# Reading a Helical Binder Against a Nucleotidyltransferase Domain, Edit by Edit

The target is a nucleotidyltransferase domain-containing protein from Chloroflexota, and the binder is a 75-residue minibinder.

Target sequence: MSKATTAALQEVKQALIDLYGVRFNQLVLYGSYARGAATAASDVDLMVVLNDDVNPATEIERLNSTVSDICLRHDLLISTFPVSLVWFEQQRSPLFLNIRREGVPL

Starting binder sequence: MSEENKELINFLKEAHWEALTAAQKNNRKLLREVPRKSPDSELLKLAKKYGDELFKRMREIEKVQNEIIEEIKKQ

Backbone model:
Amino acid sequence: MSKATTAALQEVKQALIDLYGVRFNQLVLYGSYARGAATAASDVDLMVVLNDDVNPATEIERLNSTVSDICLRHDLLISTFPVSLVWFEQQRSPLFLNIRREGVPL
Amino acid sequence: MSEENKELINFLKEAHWEALTAAQKNNRKLLREVPRKSPDSELLKLAKKYGDELFKRMREIEKVQNEIIEEIKKQ
């Protein structure tokens, strides 16, 4: 993963810590970037784990302007997927099984 | 709550997530492409507004999703 991508992801993490405070649990990189298979067209897939109940569209709306600005400045396609810690730990769908297997805590 | 109802709730939540994923990824691509093809700051402002309005509406739809989930829990 490039230095530019690493810097962008640290900027996202800091913005999440600032926005969410004690609600913030962890940020998990998954998908092609986590597998080392990313291309220039690939999205940077980030799961945003929060300690309380999560309405994902509400949180995406809250995050959108901040993450969009980071994307523009770093020329990246960063997608954020807010989830509760309970759901992150307990869901058994293929997506969550893959994240638990391949995901990289940031 | 029955196992079938738990599975239905999980299906509805995952479907909502898939719609949000597509909307977010498409908006990111739009915002990436606008300055590459047209450095007009007004066009970029409108593309950002499009995303803001889109996610506001998805938050409103989420309220209906939550009503569906609460109704399933009553059964």

Every structure and every binding outcome below is a computer prediction; none has been measured.

## Q24E with K56R

Gln24 lies on the binder's helix 1 and Lys56 on its helix 2. What happens if the first becomes a glutamate (Q24E) and the second an arginine (K56R)?

Computed binding goes down, so the starting design stays the current lead. Gln24 packs on the target's Ser79 and Thr80 and hydrogen-bonds to Thr80, including its backbone. Glu24 keeps all of that and adds a hydrogen bond to Ser79. Residue 56 only grazes the target's Glu61 either way. Elsewhere, binder Arg28 loses packing on Ile78, and Arg32 loses a hydrogen bond to the backbone of Ala40. The contacts at the edited positions don't explain the drop.

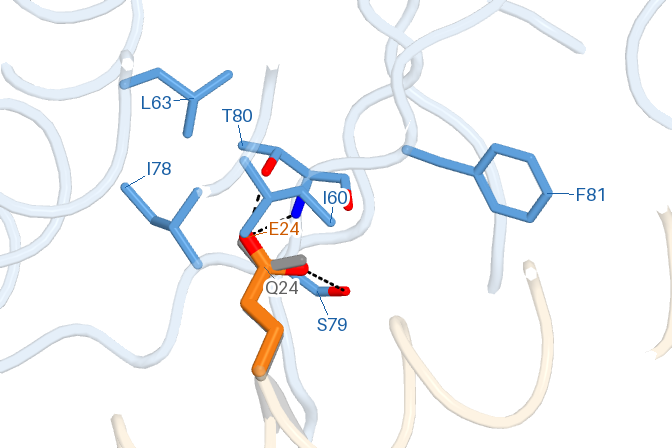
Close-up of Q24E, with the old side chain in gray, the new one in orange, and target residues Ile60, Leu63, Ile78, Ser79, Thr80 and Phe81 in blue. The close-ups each come from a single predicted structure, whose polar contacts are dashed; the discussion ignores those that don't recur across predictions.

## P35K with R59S

Now a lysine replaces Pro35 near the end of helix 1 (P35K), while on helix 2 the long, charged Arg59 shrinks to serine (R59S). Does the binder miss that arginine?

Predicted affinity rises, and this candidate becomes the current lead, carrying both edits forward. Arg59 had a salt bridge with the target's Glu61 and packed on Thr58. Ser59 gives up the salt bridge but hydrogen-bonds to Thr58 and Glu61 and packs on Ala57. Pro35 barely met the target's Leu72; Lys35 packs on it and hydrogen-bonds to its backbone. A flexible, polar side chain at 35 probably helps, but the two edits came together, so neither can claim the gain.

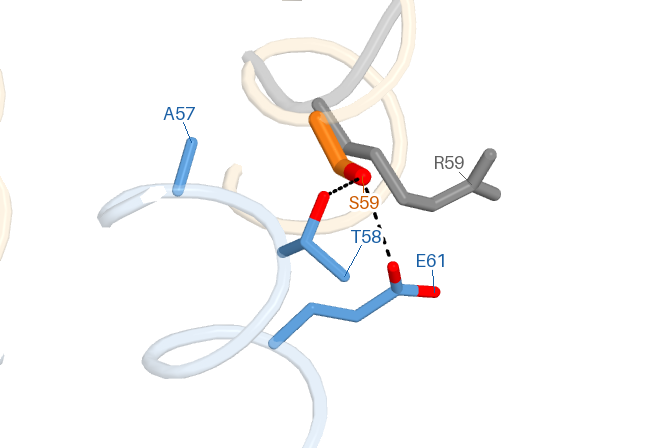
Close-up of R59S, with target residues Ala57, Thr58 and Glu61.

## K56R with E62R

Two arginines go onto helix 2: one replaces Lys56 (K56R), the other Glu62 (E62R). Can position 62 take a reversal of charge?

Predicted affinity falls sharply, and the current lead stands. Glu62 packs on the target's Asn55, Pro56 and Ala57 and hydrogen-bonds to Thr58 and to the backbones of Ala57 and Thr58. Arg62 keeps only the packing on Asn55, and binder Asn66 loses its own hydrogen bond to Asn55. Residue 56 packs on Glu61 before and after. The likely cost is the polar network around residue 62, which the larger, oppositely charged arginine does not rebuild.

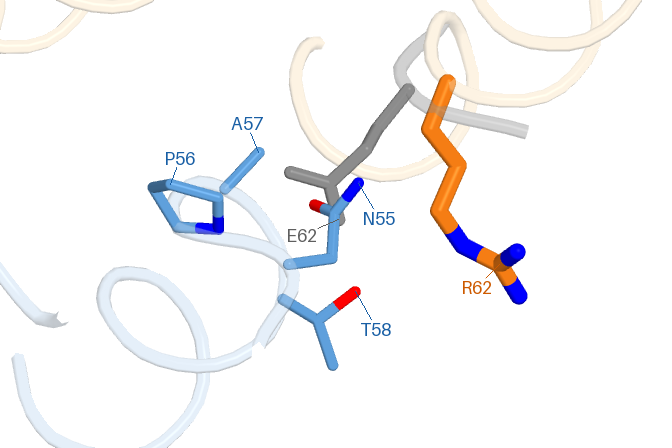
Close-up of E62R, with target residues Asn55, Pro56, Ala57 and Thr58.

## N10S with E14K

Early in helix 1, Asn10 is trimmed to serine (N10S) and Glu14 swaps its negative charge for a lysine's positive one (E14K). How much rides on this end?

Computed binding hardly moves, and the current lead is kept. In that lead, Asn10 only brushes the target's Trp87 and Gln91, and Glu14 only brushes Gln91 and Ser93. Both replacements lose even that. Arg28 shifts its packing from Val67 to Ser68 and drops a hydrogen bond to Ser68. Contacts this faint probably had little to give.

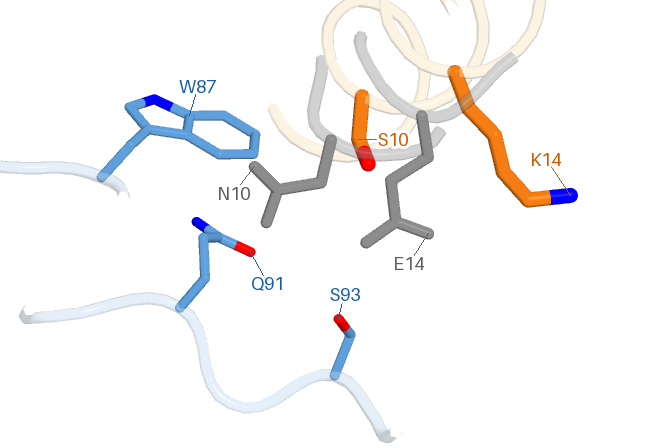
Close-up of E14K and N10S, with target residues Trp87, Gln91 and Ser93.

## L20V with K25Q

Midway along helix 1, Leu20 becomes the slightly smaller valine (L20V), and Lys25 becomes the uncharged glutamine (K25Q). Is a lost charge affordable here?

Computed binding stays about level, so the current lead remains. Val20 still packs on the target's Ala57 and Ile60 but leaves Pro56. Gln25 loses the salt bridges with Asp43 and Asp45, yet hydrogen-bonds to Ser79 and packs on Ser79 and Phe81. Glu14 also picks up contacts with Trp87 and Gln91. New polar contacts may offset the lost charge pairing, though the pair cannot be separated.

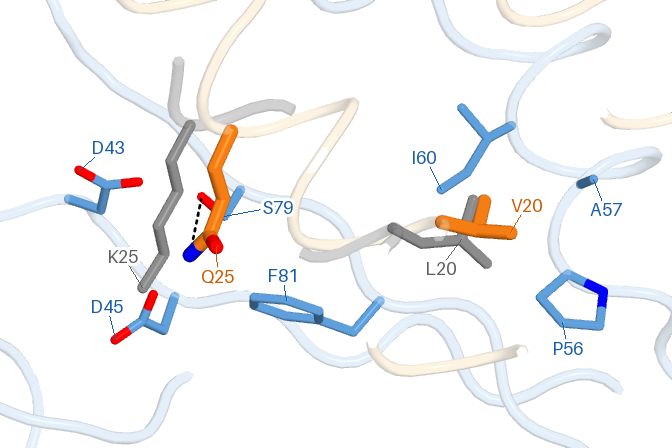
Close-up of K25Q and L20V, with target residues Asp43, Asp45, Pro56, Ala57, Ile60, Ser79 and Phe81.

## E14Q with F55I

Glu14 on helix 1 turns into its neutral cousin glutamine (E14Q), and Phe55 on helix 2 trades its ring for a branched aliphatic chain (F55I). Will any greasy residue do at 55?

Predicted affinity falls; the current lead holds. Ile55 packs on the same target residues as Phe55 did: Ile60, Glu61 and Asn64. Residue 14 touches the target only lightly in both versions. Ser59 loses its packing on Glu61, and Arg28 its hydrogen bond to Ser68. The smaller, non-aromatic side chain may fill the site less well, but the contact list alone doesn't show it.

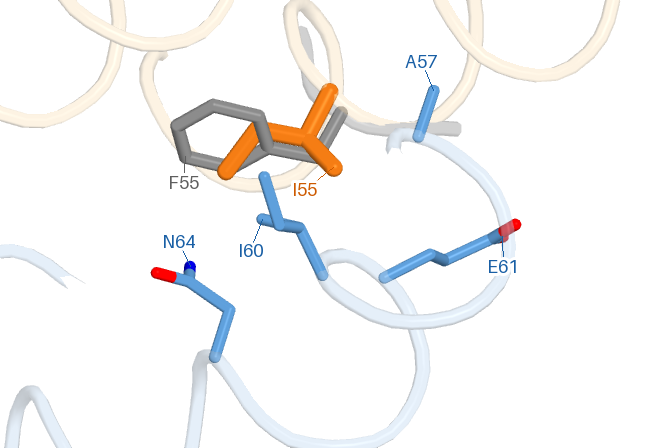
Close-up of F55I, with target residues Ala57, Ile60, Glu61 and Asn64.

## W17A with S59R

Trp17, the largest side chain on helix 1, is cut back to alanine (W17A), and Ser59 on helix 2 returns to arginine (S59R). Is the big ring essential?

Predicted affinity is essentially unchanged, and the current lead stays. Trp17 packs on the target's Phe81 and Leu95; Ala17 keeps Phe81, loses Leu95 and meets Pro56. Arg59 regains its salt bridge with Glu61 and packs on Ala57 and Thr58. Lys25 loses its salt bridge with Asp43. Either both edits matter little or their effects cancel; this candidate cannot say which.

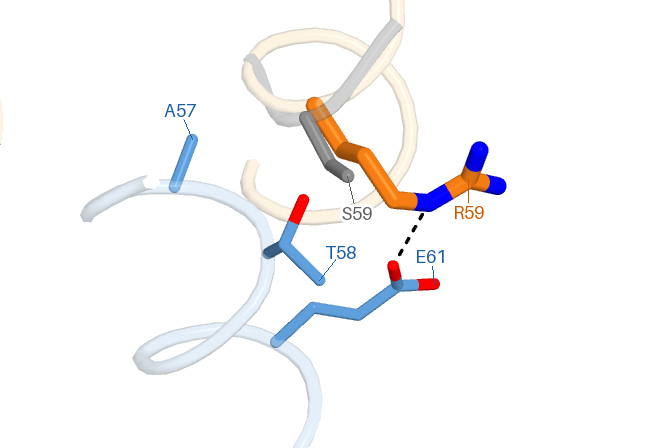
Close-up of S59R, with target residues Ala57, Thr58 and Glu61.

## Q24K with E62Q

Gln24 on helix 1 gains a positive charge as lysine (Q24K), while Glu62 on helix 2 loses its negative charge as glutamine (E62Q). Are these gentle swaps?

Computed binding goes down steeply, and the current lead is untouched. In it, Gln24 packs on the target's Ile60 and Thr80 and hydrogen-bonds to Thr80, while Glu62 holds its network on Asn55 through Thr58. For the edited binder, the model settles on no dependable placement, so there are no new contacts to compare and no way to share out the blame.

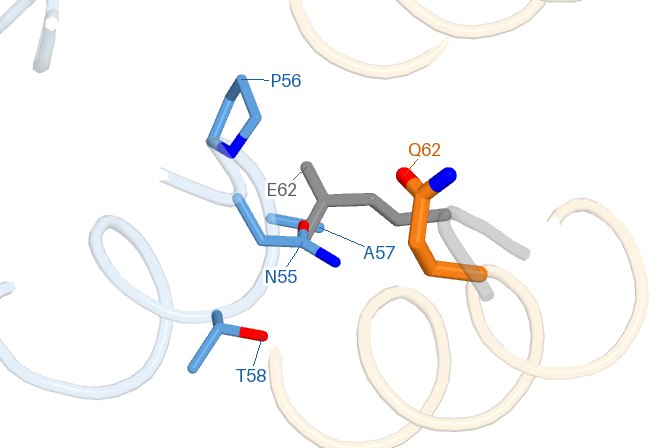
Close-up of E62Q, with target residues Asn55, Pro56, Ala57 and Thr58.

## R28W with S59T

Arg28, in the middle of helix 1, becomes a bulky, aromatic tryptophan (R28W), and Ser59 gains a methyl group as threonine (S59T). Can packing stand in for charge and hydrogen bonds?

Computed binding goes down, leaving the current lead in place. Arg28 hydrogen-bonds to the target's Asn64, Ser68 and the backbone of Ile78, and packs on Val67, Cys71 and Leu77. Trp28 packs on Cys71, Leu72, Leu76 and Leu77 but has none of those hydrogen bonds. Thr59 still hydrogen-bonds to Glu61, and to the backbone of Ala57. The lost polar contacts at 28 are a plausible cause, not an isolated one.

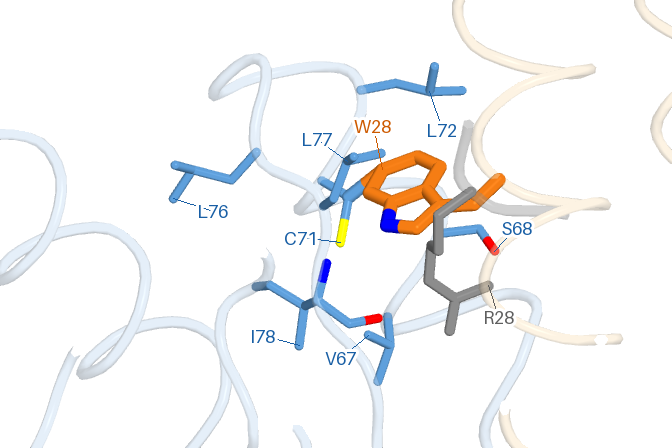
Close-up of R28W, with target residues Val67, Ser68, Cys71, Leu72, Leu76, Leu77 and Ile78.

## E62L with N66S

On helix 2, Glu62 becomes the greasy leucine (E62L) and Asn66 the shorter serine (N66S). What does this corner look like without its polar reach?

Predicted affinity drops a long way, and the current lead remains. Leu62 packs only on the target's Asn55, losing Pro56, Ala57 and every hydrogen bond Glu62 made. Asn66 had one hydrogen bond to Asn55; Ser66 has no steady contact. Leucine's side chain cannot hydrogen-bond, which probably accounts for part of the fall.

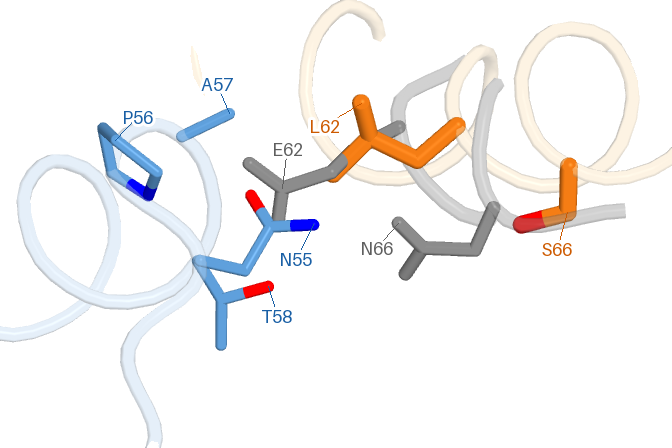
Close-up of E62L and N66S, with target residues Asn55, Pro56, Ala57 and Thr58.

## K35I with F55Y

Lys35 on helix 1 is replaced by isoleucine (K35I), and Phe55 on helix 2 gains a hydroxyl as tyrosine (F55Y). Is one extra polar group at 55 harmless?

Computed binding goes down by a wide margin; the current lead survives. Ile35 still packs on the target's Leu72 but loses the hydrogen bond to its backbone. Tyr55 packs on Ile60, Glu61 and Asn64, just as Phe55 does. Arg36 also loses its salt bridge with Asp75. The hydroxyl may sit poorly in a site that suits a plain ring, but the edit at 35 shares suspicion.

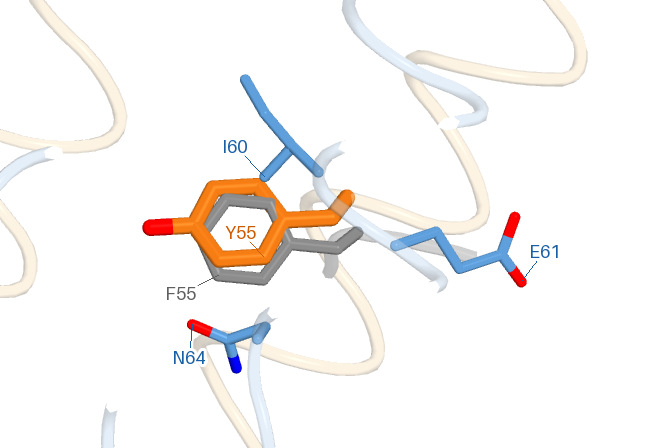
Close-up of F55Y, with target residues Ile60, Glu61 and Asn64.

## L20N with R32Q

Two helix 1 residues change: Leu20 to the polar asparagine (L20N), and Arg32 to the neutral glutamine (R32Q). Which kind of loss weighs more, grease or charge?

Predicted affinity falls, and the current lead is retained, though the pairing leaves the question open. Asn20 still packs on the target's Ala57 and Ile60 but not Pro56. Gln32 keeps its packing on Leu77 and hydrogen-bonds to the backbone of Leu76, but the salt bridge with Asp75 is gone, as is Arg36's. A polar group against greasy neighbors and a missing positive charge beside an acid are both reasonable suspects.

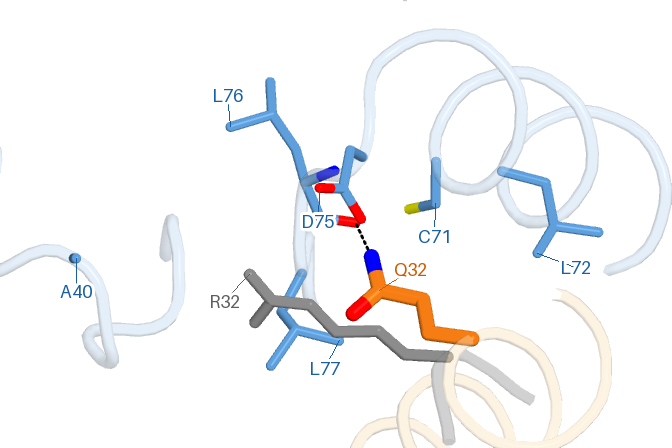
Close-up of R32Q, with target residues Ala40, Cys71, Leu72, Asp75, Leu76 and Leu77.

## W17G with T21V

Trp17 loses its side chain altogether as glycine (W17G), and one turn along helix 1, Thr21 becomes the greasier valine (T21V). Does the interface suffer from the gap?

Computed binding goes up, and this candidate becomes the current lead, with both edits carried forward. Gly17 scarcely meets the target's Phe81 and no longer packs on Leu95. Val21, however, packs on Phe81, which Thr21 only grazed. Nearby, Asn10 gains a hydrogen bond to Trp87 and packing on Gln91, and Glu14 packs on Trp87. Removing the bulk may let these neighbors settle closer, though the two edits' shares are unknown.

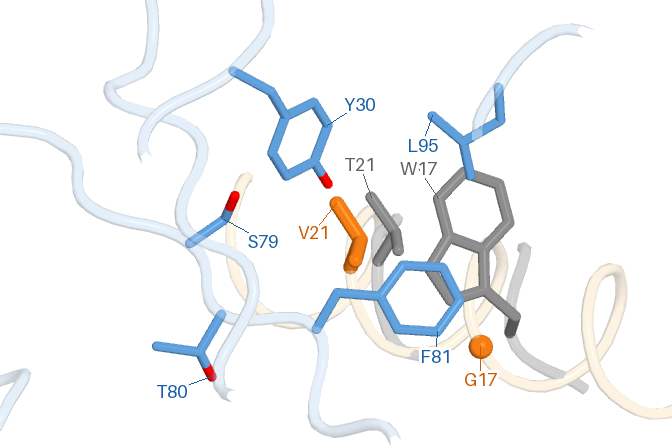
Close-up of W17G and T21V, with target residues Tyr30, Ser79, Thr80, Phe81 and Leu95.

## N10V with F55Q

Asn10 on helix 1 becomes the greasy valine (N10V), and Phe55 on helix 2 becomes the polar glutamine (F55Q). Could the two changes in polarity balance out?

Predicted affinity falls, so the current lead stays. Val10 packs on the target's Trp87 and Gln91 but loses Asn10's hydrogen bonds to both. Gln55 still packs on Ile60, Glu61 and Asn64. Glu14 loses its packing on Trp87 and Leu95. Swapping an aromatic ring for a polar chain beside Ile60 is probably unfavorable, but residue 10 may contribute too.

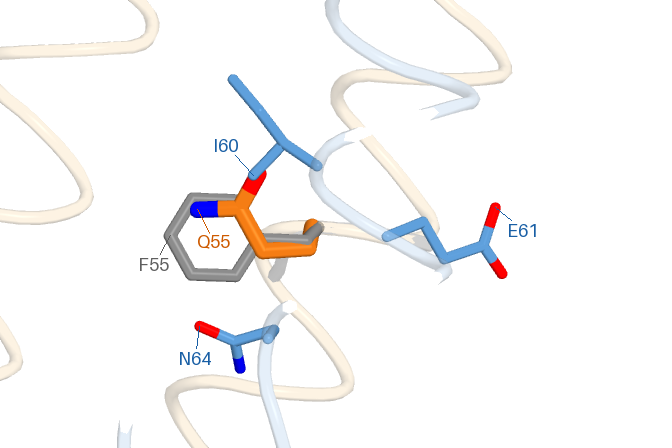
Close-up of F55Q, with target residues Ile60, Glu61 and Asn64.

## L20W with K25E

Leu20 on helix 1 grows into tryptophan (L20W), and Lys25 flips from positive to negative as glutamate (K25E). What does the target make of that new charge?

Computed binding goes down; the current lead is unchanged. Lys25 forms salt bridges with the target's Asp43 and Asp45, whereas Glu25 sets a like charge close to both. Trp20 packs on Pro56 and Ala57 but loses Ile60. Lys48 also loses its salt bridge with Asp69. Repulsion between acids is a likely contributor, with the bulk at 20 not excluded.

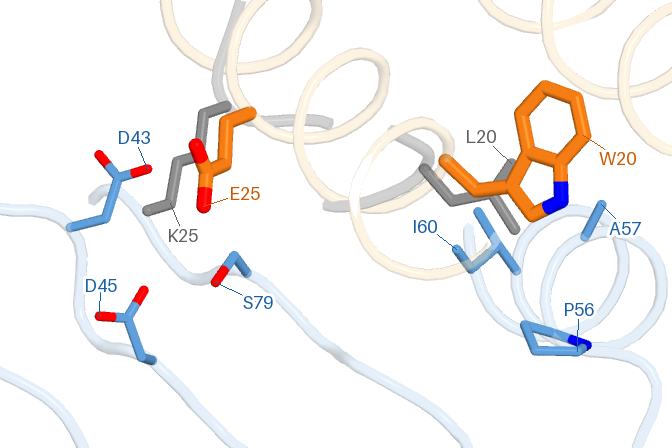
Close-up of K25E and L20W, with target residues Asp43, Asp45, Pro56, Ala57, Ile60 and Ser79.

## S59D with E62F

On helix 2, Ser59 takes on a negative charge as aspartate (S59D), while Glu62 gives its own up for an aromatic ring (E62F). Can the acid simply move over?

Predicted affinity falls, and the current lead persists. Asp59 hydrogen-bonds to the target's Thr58 and its backbone, but sits near the like-charged Glu61. Phe62 packs on Asn55 and Ala57 without any of Glu62's hydrogen bonds. Asn66 loses its hydrogen bond to Asn55, and Arg32 its salt bridge with Asp75. Charge repulsion at 59 and lost polar contacts at 62 both fit the result.

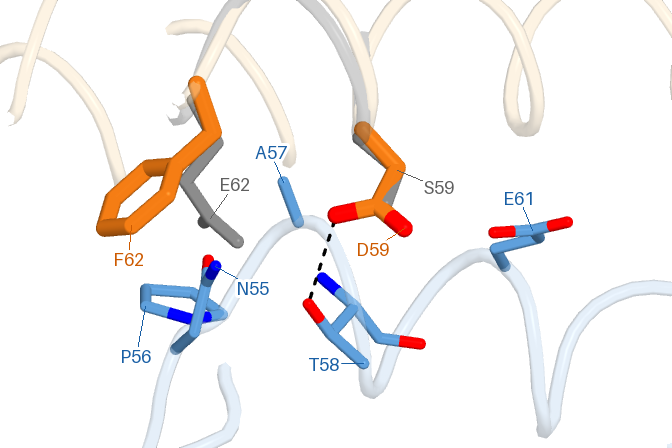
Close-up of S59D and E62F, with target residues Asn55, Pro56, Ala57, Thr58 and Glu61.

## Q24I with K56Y

Gln24 on helix 1 becomes the purely greasy isoleucine (Q24I), and Lys56 on helix 2 becomes tyrosine (K56Y). Is packing alone enough at 24?

Computed binding goes down, and the current lead keeps its place. Ile24 packs on the target's Ile60 and Ser79 but loses Thr80, both the packing and the hydrogen bonds. Tyr56 packs on Glu61, as Lys56 does. Asn10 loses its hydrogen bond to Trp87, and Glu14 its packing on Leu95 and Phe96. The missing hydrogen bonds at 24 are a reasonable, unproven explanation.

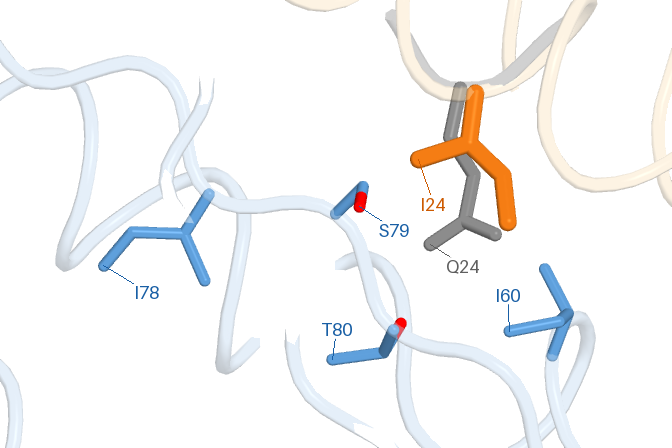
Close-up of Q24I, with target residues Ile60, Ile78, Ser79 and Thr80.

## The best design

The overall best is the candidate carrying P35K, R59S, W17G and T21V. Its predicted affinity is far above the starting design's, and its modelled interface is confident.

Final binder sequence: MSEENKELINFLKEAHGEALVAAQKNNRKLLREVKRKSPDSELLKLAKKYGDELFKRMSEIEKVQNEIIEEIKKQ

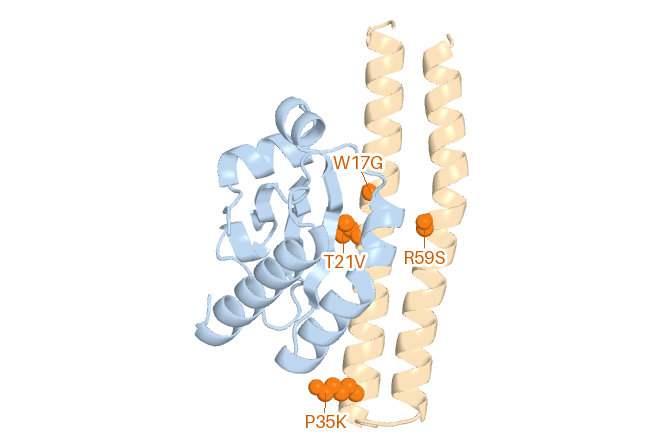
The whole final complex, with the target in pale blue, the binder in pale orange, and the side chains that differ from the start as orange spheres.

## What this target wants from a binder

The predictions favor a glutamate at 62, hydrogen-bonded around the target's Ala57 and Thr58. Arginine, glutamine, leucine and phenylalanine all lower computed binding there, though always alongside a second edit. They also favor phenylalanine at 55 against Ile60: isoleucine, tyrosine and glutamine each coincide with a fall, even while touching the same residues.

On helix 1, glutamine at 24 looks best beside Thr80; acidic, basic and greasy replacements all come with losses. Arginine at 28 suits a site offering both hydrogen bonds and packing, and arginine at 32 can pair with Asp75. Each of these two rests on a single paired trial. At 25, near Asp43 and Asp45, lysine works and glutamine seems tolerable, but an acid is best avoided. At 20, a mid-sized greasy residue is the safer choice: valine holds level, while asparagine and tryptophan appear in weaker candidates.

Some positions ask for less. Tryptophan at 17 seems dispensable, and glycine there with valine at 21 accompanies a gain. Lysine at 35 with serine at 59 accompanies another; arginine at 59 looks tolerable, while aspartate risks repulsion from Glu61. The broad lesson is to match the target's polar groups and acids first, and not to assume that more bulk, or an unchanged set of contacts, means stronger predicted binding.